# Substitutions in a minibinder against the copper chaperone PCu(A)C

The target is the copper chaperone PCu(A)C from Aggregatibacter.

Target sequence: MKKEKTMQRIYKTVFFMTALLPLSALAKVTVTNPIIFATQQAGEPTAIFMELHNDGNETVNLAMVQSSESANLVLHGTQNGKMVTTDGIAIPANGNVQLKPGGLHIMVFDSAKALRAGERFPLTLMFDNGEKVATDAAIIHH

Starting minibinder, 64 residues: PFNEETSELYLGILRDSIEFLGQKIEAGAKNSERYKKFVKRLTERLKEEEAEYERRREAARAAA

Predicted starting complex, target first:
């Protein structure tokens, strides 16, 4: 009984680690130069900019961005010269996408604290293929 | 020191933030009164930053 339970725990642990290894070993998207501009007041909106490069052979979508900081983050794009919320940002196979003002970007709003230049803003990017990329955006002055 | 690219990026964020909050207000967002205050403040800041950007750009060109 004890020996069988121990073997089941070891097997489940190895299987769980094996199931997670492909996700960790197959993170194909690289985030370059993630930045966010400082705010003067809590709750003041700002935006995150970055470059995303997909080293994979398949297009992936950035589906969600989250932070451990208390704030709302939404994906935005432009349609007919107007800003619109988007459900995802496609990063082509072996391609680059730049997030910047007037194009695709991440709006940050309703933050509990003002964002202070010189500090970092933690991010987790979540892709539709199950990959996650953790990074820190540099909070900068203009 | 004056960085034209970084300054243009910041002006873009101010414009996008004003548009974003405007859309939230039009949609009847719960926080619309706070967002209106931010829109007013950010609009004033945008005017100031645009004027400062042009002054610094002219000064940089005159010094070159």
């Amino acid at each position: 009984m004890k020996k069988e339970k121990t073997m089941q725990r070891i097997y489940k642990t190895v299987f769980f680690m094996t199931a997670l290894l492909p996700l960790s070993a197959l993170a194909k998207v690289t985030v370059t130069n993630p930045i966010i501009f400082a705010t003067q007041q809590a709750g003041e909106p700002t935006a995150i900019f970055m470059e995303l490069h997909n080293d994979g052979n398949e297009t992936v979508n950035l589906a969600m961005v989250q932070s451990s900081e208390s704030a709302n983050l939404v994906l935005h794009g432009t349609q007919n010269g107007k800003m619109v919320t988007t459900d995802g940002i496609a990063i082509p196979a072996n391609g680059n996408v730049q997030l910047k003002p007037g194009g695709l970007h991440i709006m940050v709003f309703d933050s509990a604290k003002a964002l202070r230049a010189g500090e970092r803003f933690p991010l987790t990017l979540m892709f539709d293929n199950g990959e996650k990329v953790a990074t820190d955006a540099a909070i900068i002055h203009h | 020191p004056f960085n034209e690219e970084t300054s243009e990026l910041y002006l873009g964020i101010l414009r996008d933030s004003i548009e974003f909050l405007g859309q939230k207000i039009e949609a009847g967002a719960k926080n619309s009164e706070r967002y209106k205050k931010f829109v007013k403040r950010l609009t004033e800041r945008l005017k100031e930053e645009e004027a400062e950007y042009e002054r610094r750009r002219e000064a940089a060109r005159a010094a070159a």

The target's site combines largely nonpolar strand residues (F37, A47, F49, V74, M83, M107, F109) with a loop running from Q40 to P45 and polar residues such as D110 and H142. Two binder helices cover it.

Every structure and interface effect described here is predicted computationally, not measured. Each step alters the incumbent, the best design so far. Substitutions always refer to binder residues.

## L42V

L42, on the binder's second helix, rests against target E44 and P45. What happens with valine there?

The modelled interface deteriorates sharply, and no reliable binding arrangement emerges. Valine is shorter and less suited to helices, so it may fail to support the target loop.

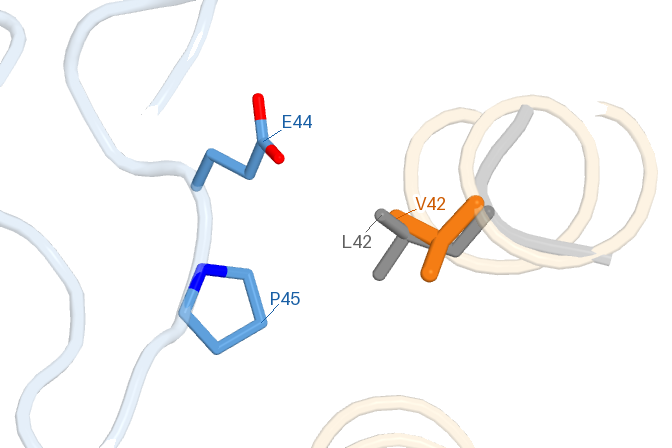
L42V overlaid on the incumbent's pose near target E44 and P45, with the old side chain gray, the new one orange and target residues blue. Here and below, any dashes link polar atoms that lie close in one sampled model; the text goes by what most predictions agree on, which may be fewer bonds.

## E19K

E19, on the first helix, touches target M83 and hydrogen-bonds to its backbone. Does reversing the charge matter?

Computed binding hardly moves, and the incumbent stays. K19 still touches M83 without the hydrogen bond, suggesting that this bond is dispensable.

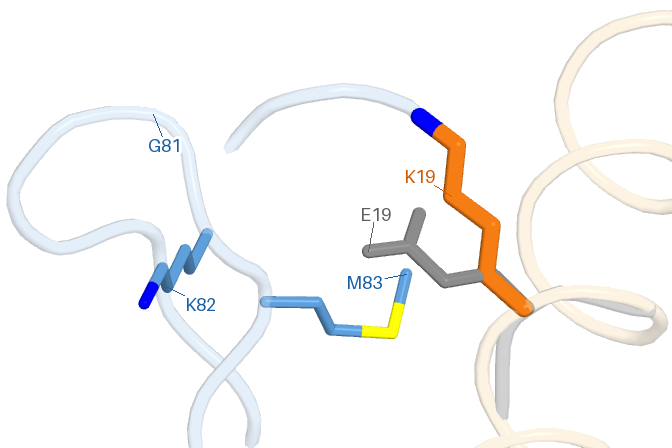
E19K beside target G81, K82 and M83.

## F20Y

F20, on the first helix, nestles among target V74, H76, M83, M107 and F109. What does adding a hydroxyl do?

The variant is a far poorer predicted binder and cannot be placed with confidence. This mostly nonpolar patch may lack the room or a hydrogen-bond partner for the hydroxyl.

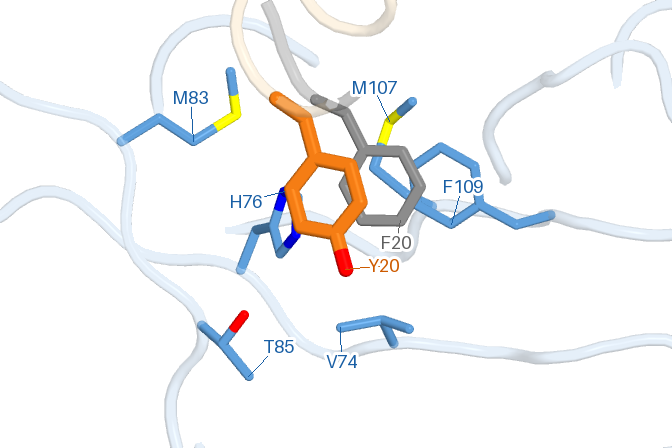
F20Y among target V74, H76, M83, M107 and F109.

## R41E

R41, on the second helix, lies against target Q41 and hydrogen-bonds to it. How does glutamate compare?

The modelled interface improves, and R41E enters the incumbent. E41 keeps a hydrogen bond to Q41 but loses the packing, while binder L9 loses touch with target F49. These contacts do not explain the gain.

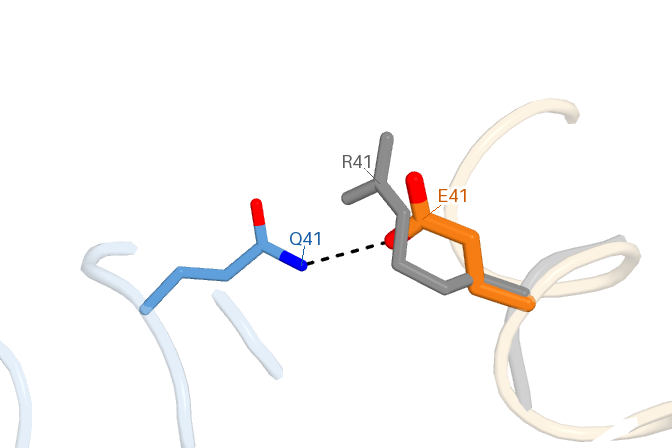
R41E next to target Q41.

## T6R+Y35M

T6, on the first helix, touches target F37, while Y35, on the second, contacts target D110 and hydrogen-bonds to it. How do arginine and methionine fare?

Computed binding goes down steeply, leaving the binder's position uncertain. Arginine may crowd F37, and methionine cannot replace tyrosine's hydroxyl, but either substitution could be responsible.

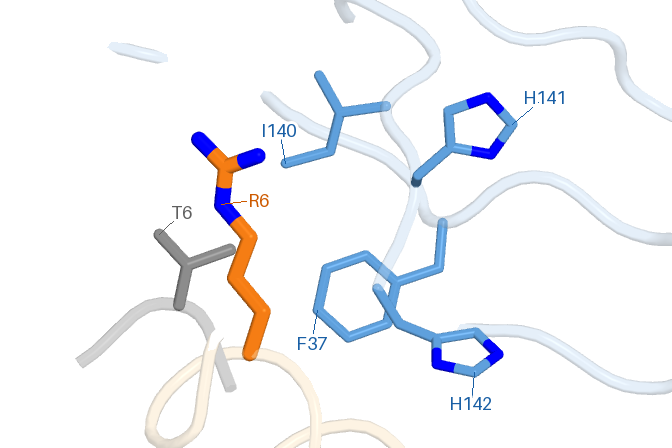
T6R near target F37, I140, H141 and H142.

## L21W+N31Y

L21, on the first helix, meets target P45, and N31, in the binder's loop, only grazes target D110. What follows when both become aromatic?

The pair is computed to be highly unfavorable, with no dependable docking. The extra bulk may obstruct the fit, though the two effects cannot be separated.

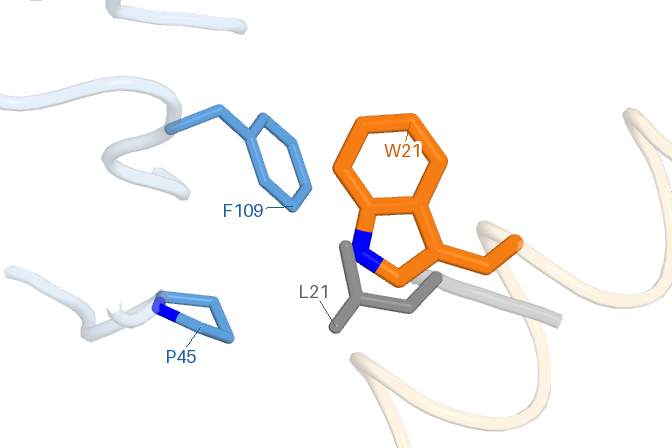
L21W beside target P45 and F109.

## F20Y+E41Y

Binder F20 occupies the patch around target M107, and binder E41 hydrogen-bonds to target Q41. What does tyrosine at both positions bring?

The variant greatly underperforms in silico. Y20 retains target V74, H76 and F109 but loses M83 and M107, while Y41 trades Q41 for target E44. Since F20Y was damaging alone, it plausibly contributes here too.

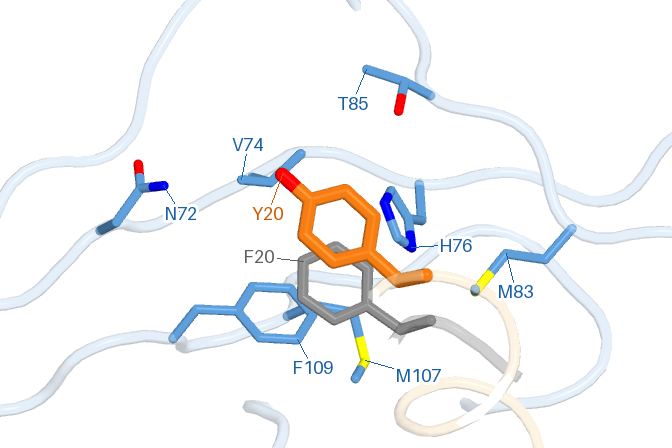
F20Y with target V74, H76, M83, M107 and F109 around it.

## L9K+S17L

On the first helix, L9 touches target F37 and P101, and S17 touches target P45. How does the design respond to lysine and leucine?

Computed binding goes down. L17 adds target T46 and M107 to its contacts, but K9 and binder T6 both lose target F37. Weaker coverage of that ring may outweigh the new packing, although neither substitution is tested alone.

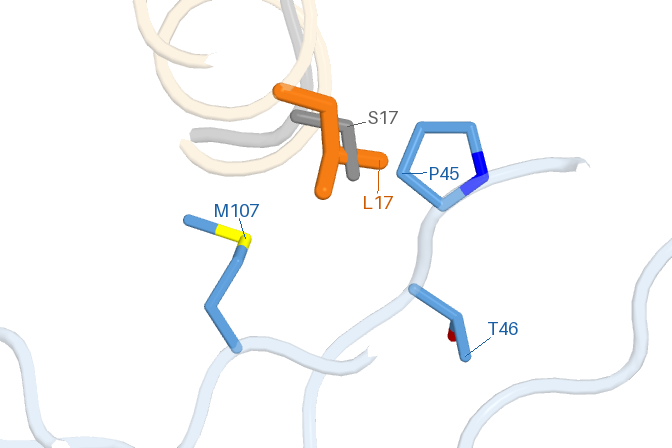
S17L beside target P45, T46 and M107.

## E19I+F20V

Binder E19 bonds to the backbone of target M83, and binder F20 fills the neighboring nonpolar patch. What comes of two branched aliphatic replacements?

Predicted binding is about level, so neither is kept. I19 has no persistent contact, and V20 reaches only target H76 and F109. Binder D16 shifts from target G102 to H105 and M107, which may compensate. In this combination, the ring at position 20 appears dispensable.

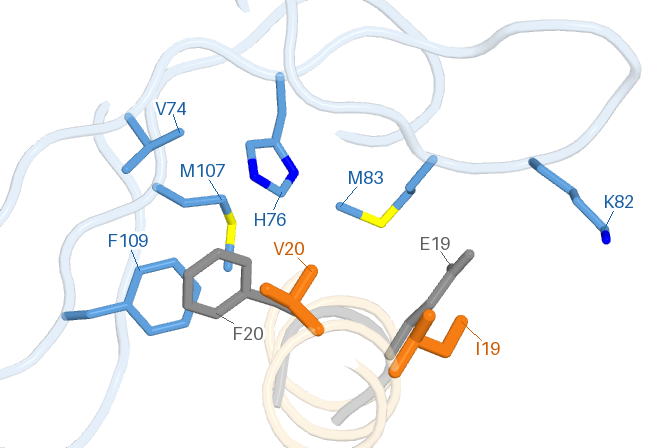
E19I+F20V near target H76, K82, M83 and F109.

## R56E

R56, late in the second helix, has no lasting contact with the target. Does its charge count?

The modelled interface is essentially unchanged, and the incumbent stands. E56 also finds no steady partner, so the position probably lies outside the interface.

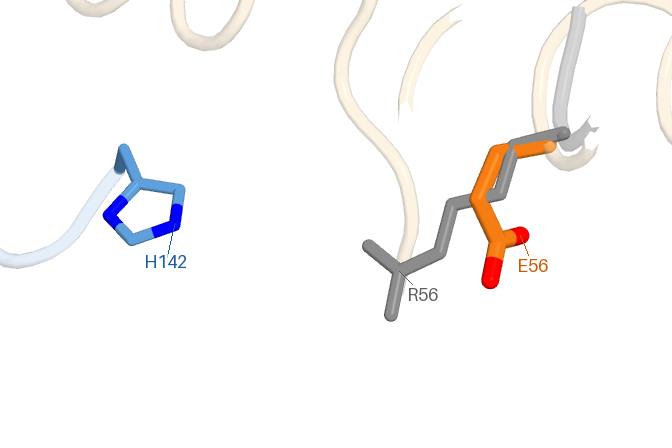
R56E shown with target H142.

## Y10R+R45K

Binder Y10 lies against target F37 and H142. Binder R45 touches and hydrogen-bonds to target Q40 and forms a salt bridge with target E44. What do arginine and lysine do in their places?

The result is a much poorer predicted binder with no trustworthy placement. Lost aromatic packing, lysine's more limited hydrogen bonding, or both could account for it.

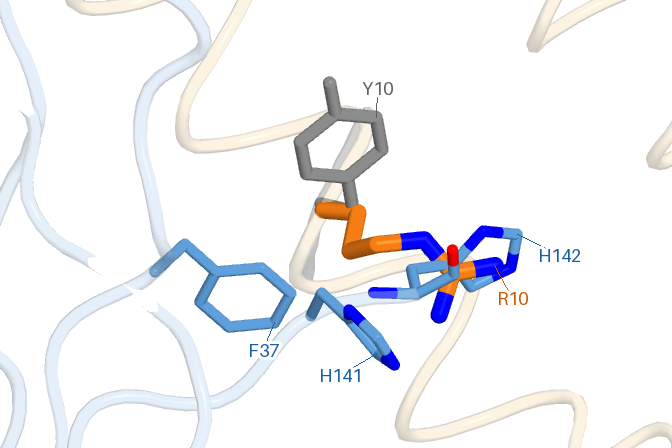
Y10R overlaid on the incumbent's pose near target F37, H141 and H142.

## F38K

F38, on the second helix, lies across target Q41, G43, E44 and P45. How does lysine fare beside that glutamate?

Computed binding falls heavily, and the complex becomes uncertain. Any attraction to E44 apparently cannot replace nonpolar coverage of the loop.

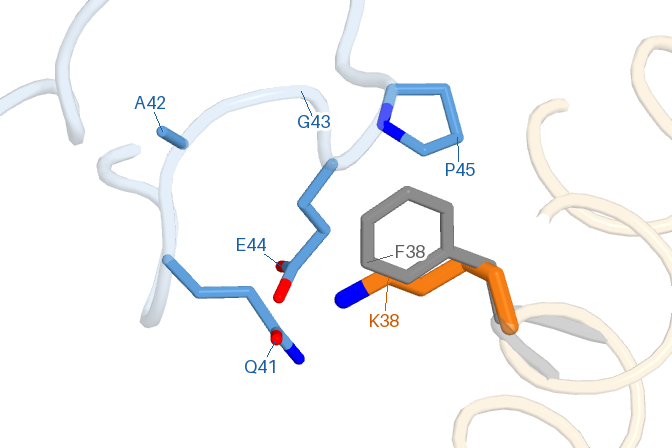
F38K overlaid on the incumbent's pose along target Q41 to P45.

## L9M+I13M

On the first helix, L9 contacts target F37 and P101, and I13 contacts target F37 and F49. What happens when both become methionine?

The modelled interface improves greatly, and both substitutions join R41E in the incumbent. M9 adds target F49, M13 adds target T46 and A47, and binder D16 gains packing against target H105. Long, flexible nonpolar chains probably follow this surface more closely, though the credit belongs to the pair.

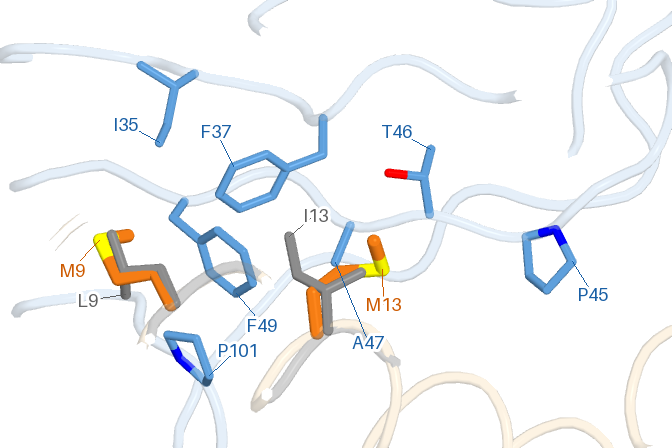
L9M+I13M against target F37, T46, A47, F49 and P101.

## S32A+E41R

On the second helix, S32 has no regular target partner, while E41 hydrogen-bonds to target Q41. What does alanine do alongside the return of arginine?

Computed binding holds roughly steady, and the incumbent remains. A32 stays clear of the target, and R41 bonds to Q41. Glutamate's earlier advantage may depend on context, or S32A may offset its loss.

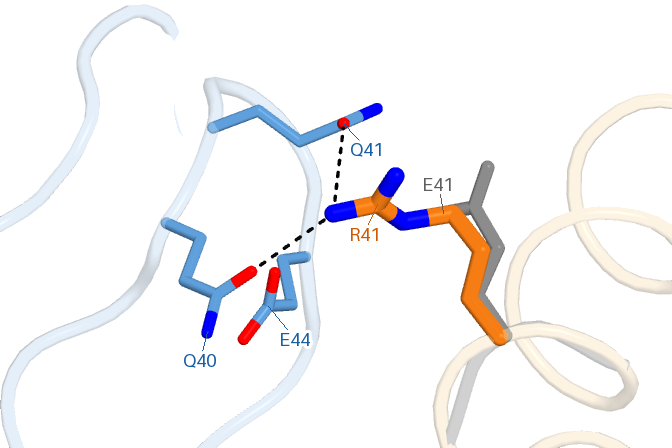
E41R near target Q40, Q41 and E44.

## F38L

Binder F38 covers target Q41, G43, E44 and P45. What changes with leucine?

The variant performs about equally in silico and is not carried forward. L38 keeps only Q41 and E44, and binder F20 loses target V74. Set beside F38K, this suggests that nonpolar character matters more here than the ring.

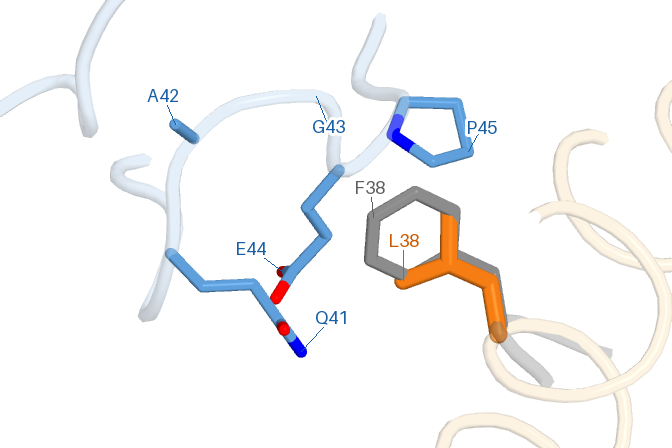
F38L along the target loop from Q41 to P45.

## D16L+E52V

D16, on the first helix, touches target M83, P101 and H105 and hydrogen-bonds to the backbone of target G102. E52, on the second, makes no sustained contact. How do nonpolar replacements compare?

The pair is computed to be roughly neutral, leaving the incumbent in place. L16 loses the hydrogen bond but adds target F49, while V52 remains unengaged. The new packing may balance the lost bond.

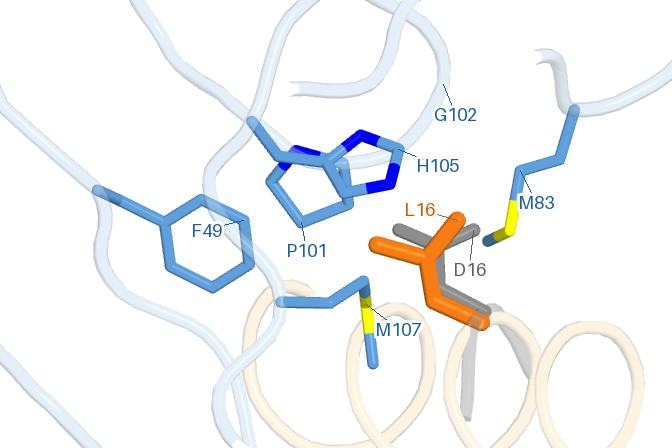
D16L among target F49, M83, P101, G102 and H105.

## The final design and what the target favors

The best design carries L9M+I13M+R41E and is a far better predicted binder than the start, with a confidently modelled interface.

Final sequence: PFNEETSEMYLGMLRDSIEFLGQKIEAGAKNSERYKKFVKELTERLKEEEAEYERRREAARAAA

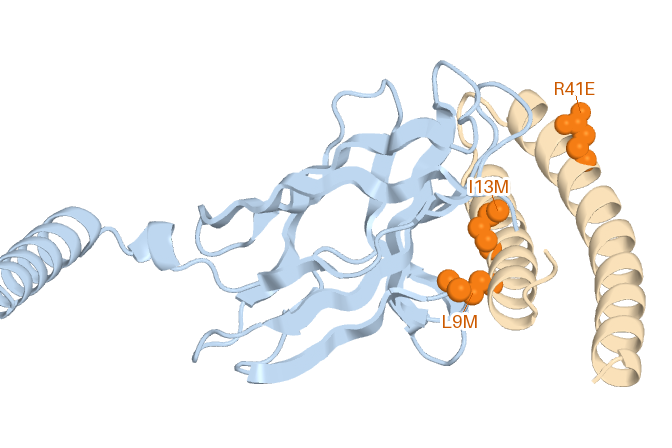
The final complex, with the target pale blue, the binder pale orange and the side chains of L9M, I13M and R41E as orange spheres.

On the binder's first helix, the predictions favor flexible nonpolar side chains at positions 9 and 13, where paired methionines cover target F37, A47 and F49. Position 20 suits a nonpolar residue facing target H76 and F109: phenylalanine, or valine alongside E19I. On the second helix, they favor phenylalanine or leucine at 38 and leucine at 42, against the target's Q40 to P45 loop.

Binder T6, Y10, L21, Y35 and R45 supply further packing and polar bonds that seem worth preserving, although the evidence comes only from paired substitutions. Positions 16, 19, 32, 52 and 56 appear tolerant, and glutamate's advantage at 41 is not consistent.

The predictions disfavor tyrosine at 20, lysine at 38 and valine at 42. More tentatively, they argue against positive charges facing target F37 and bulky aromatics at binder positions 21 and 31 together.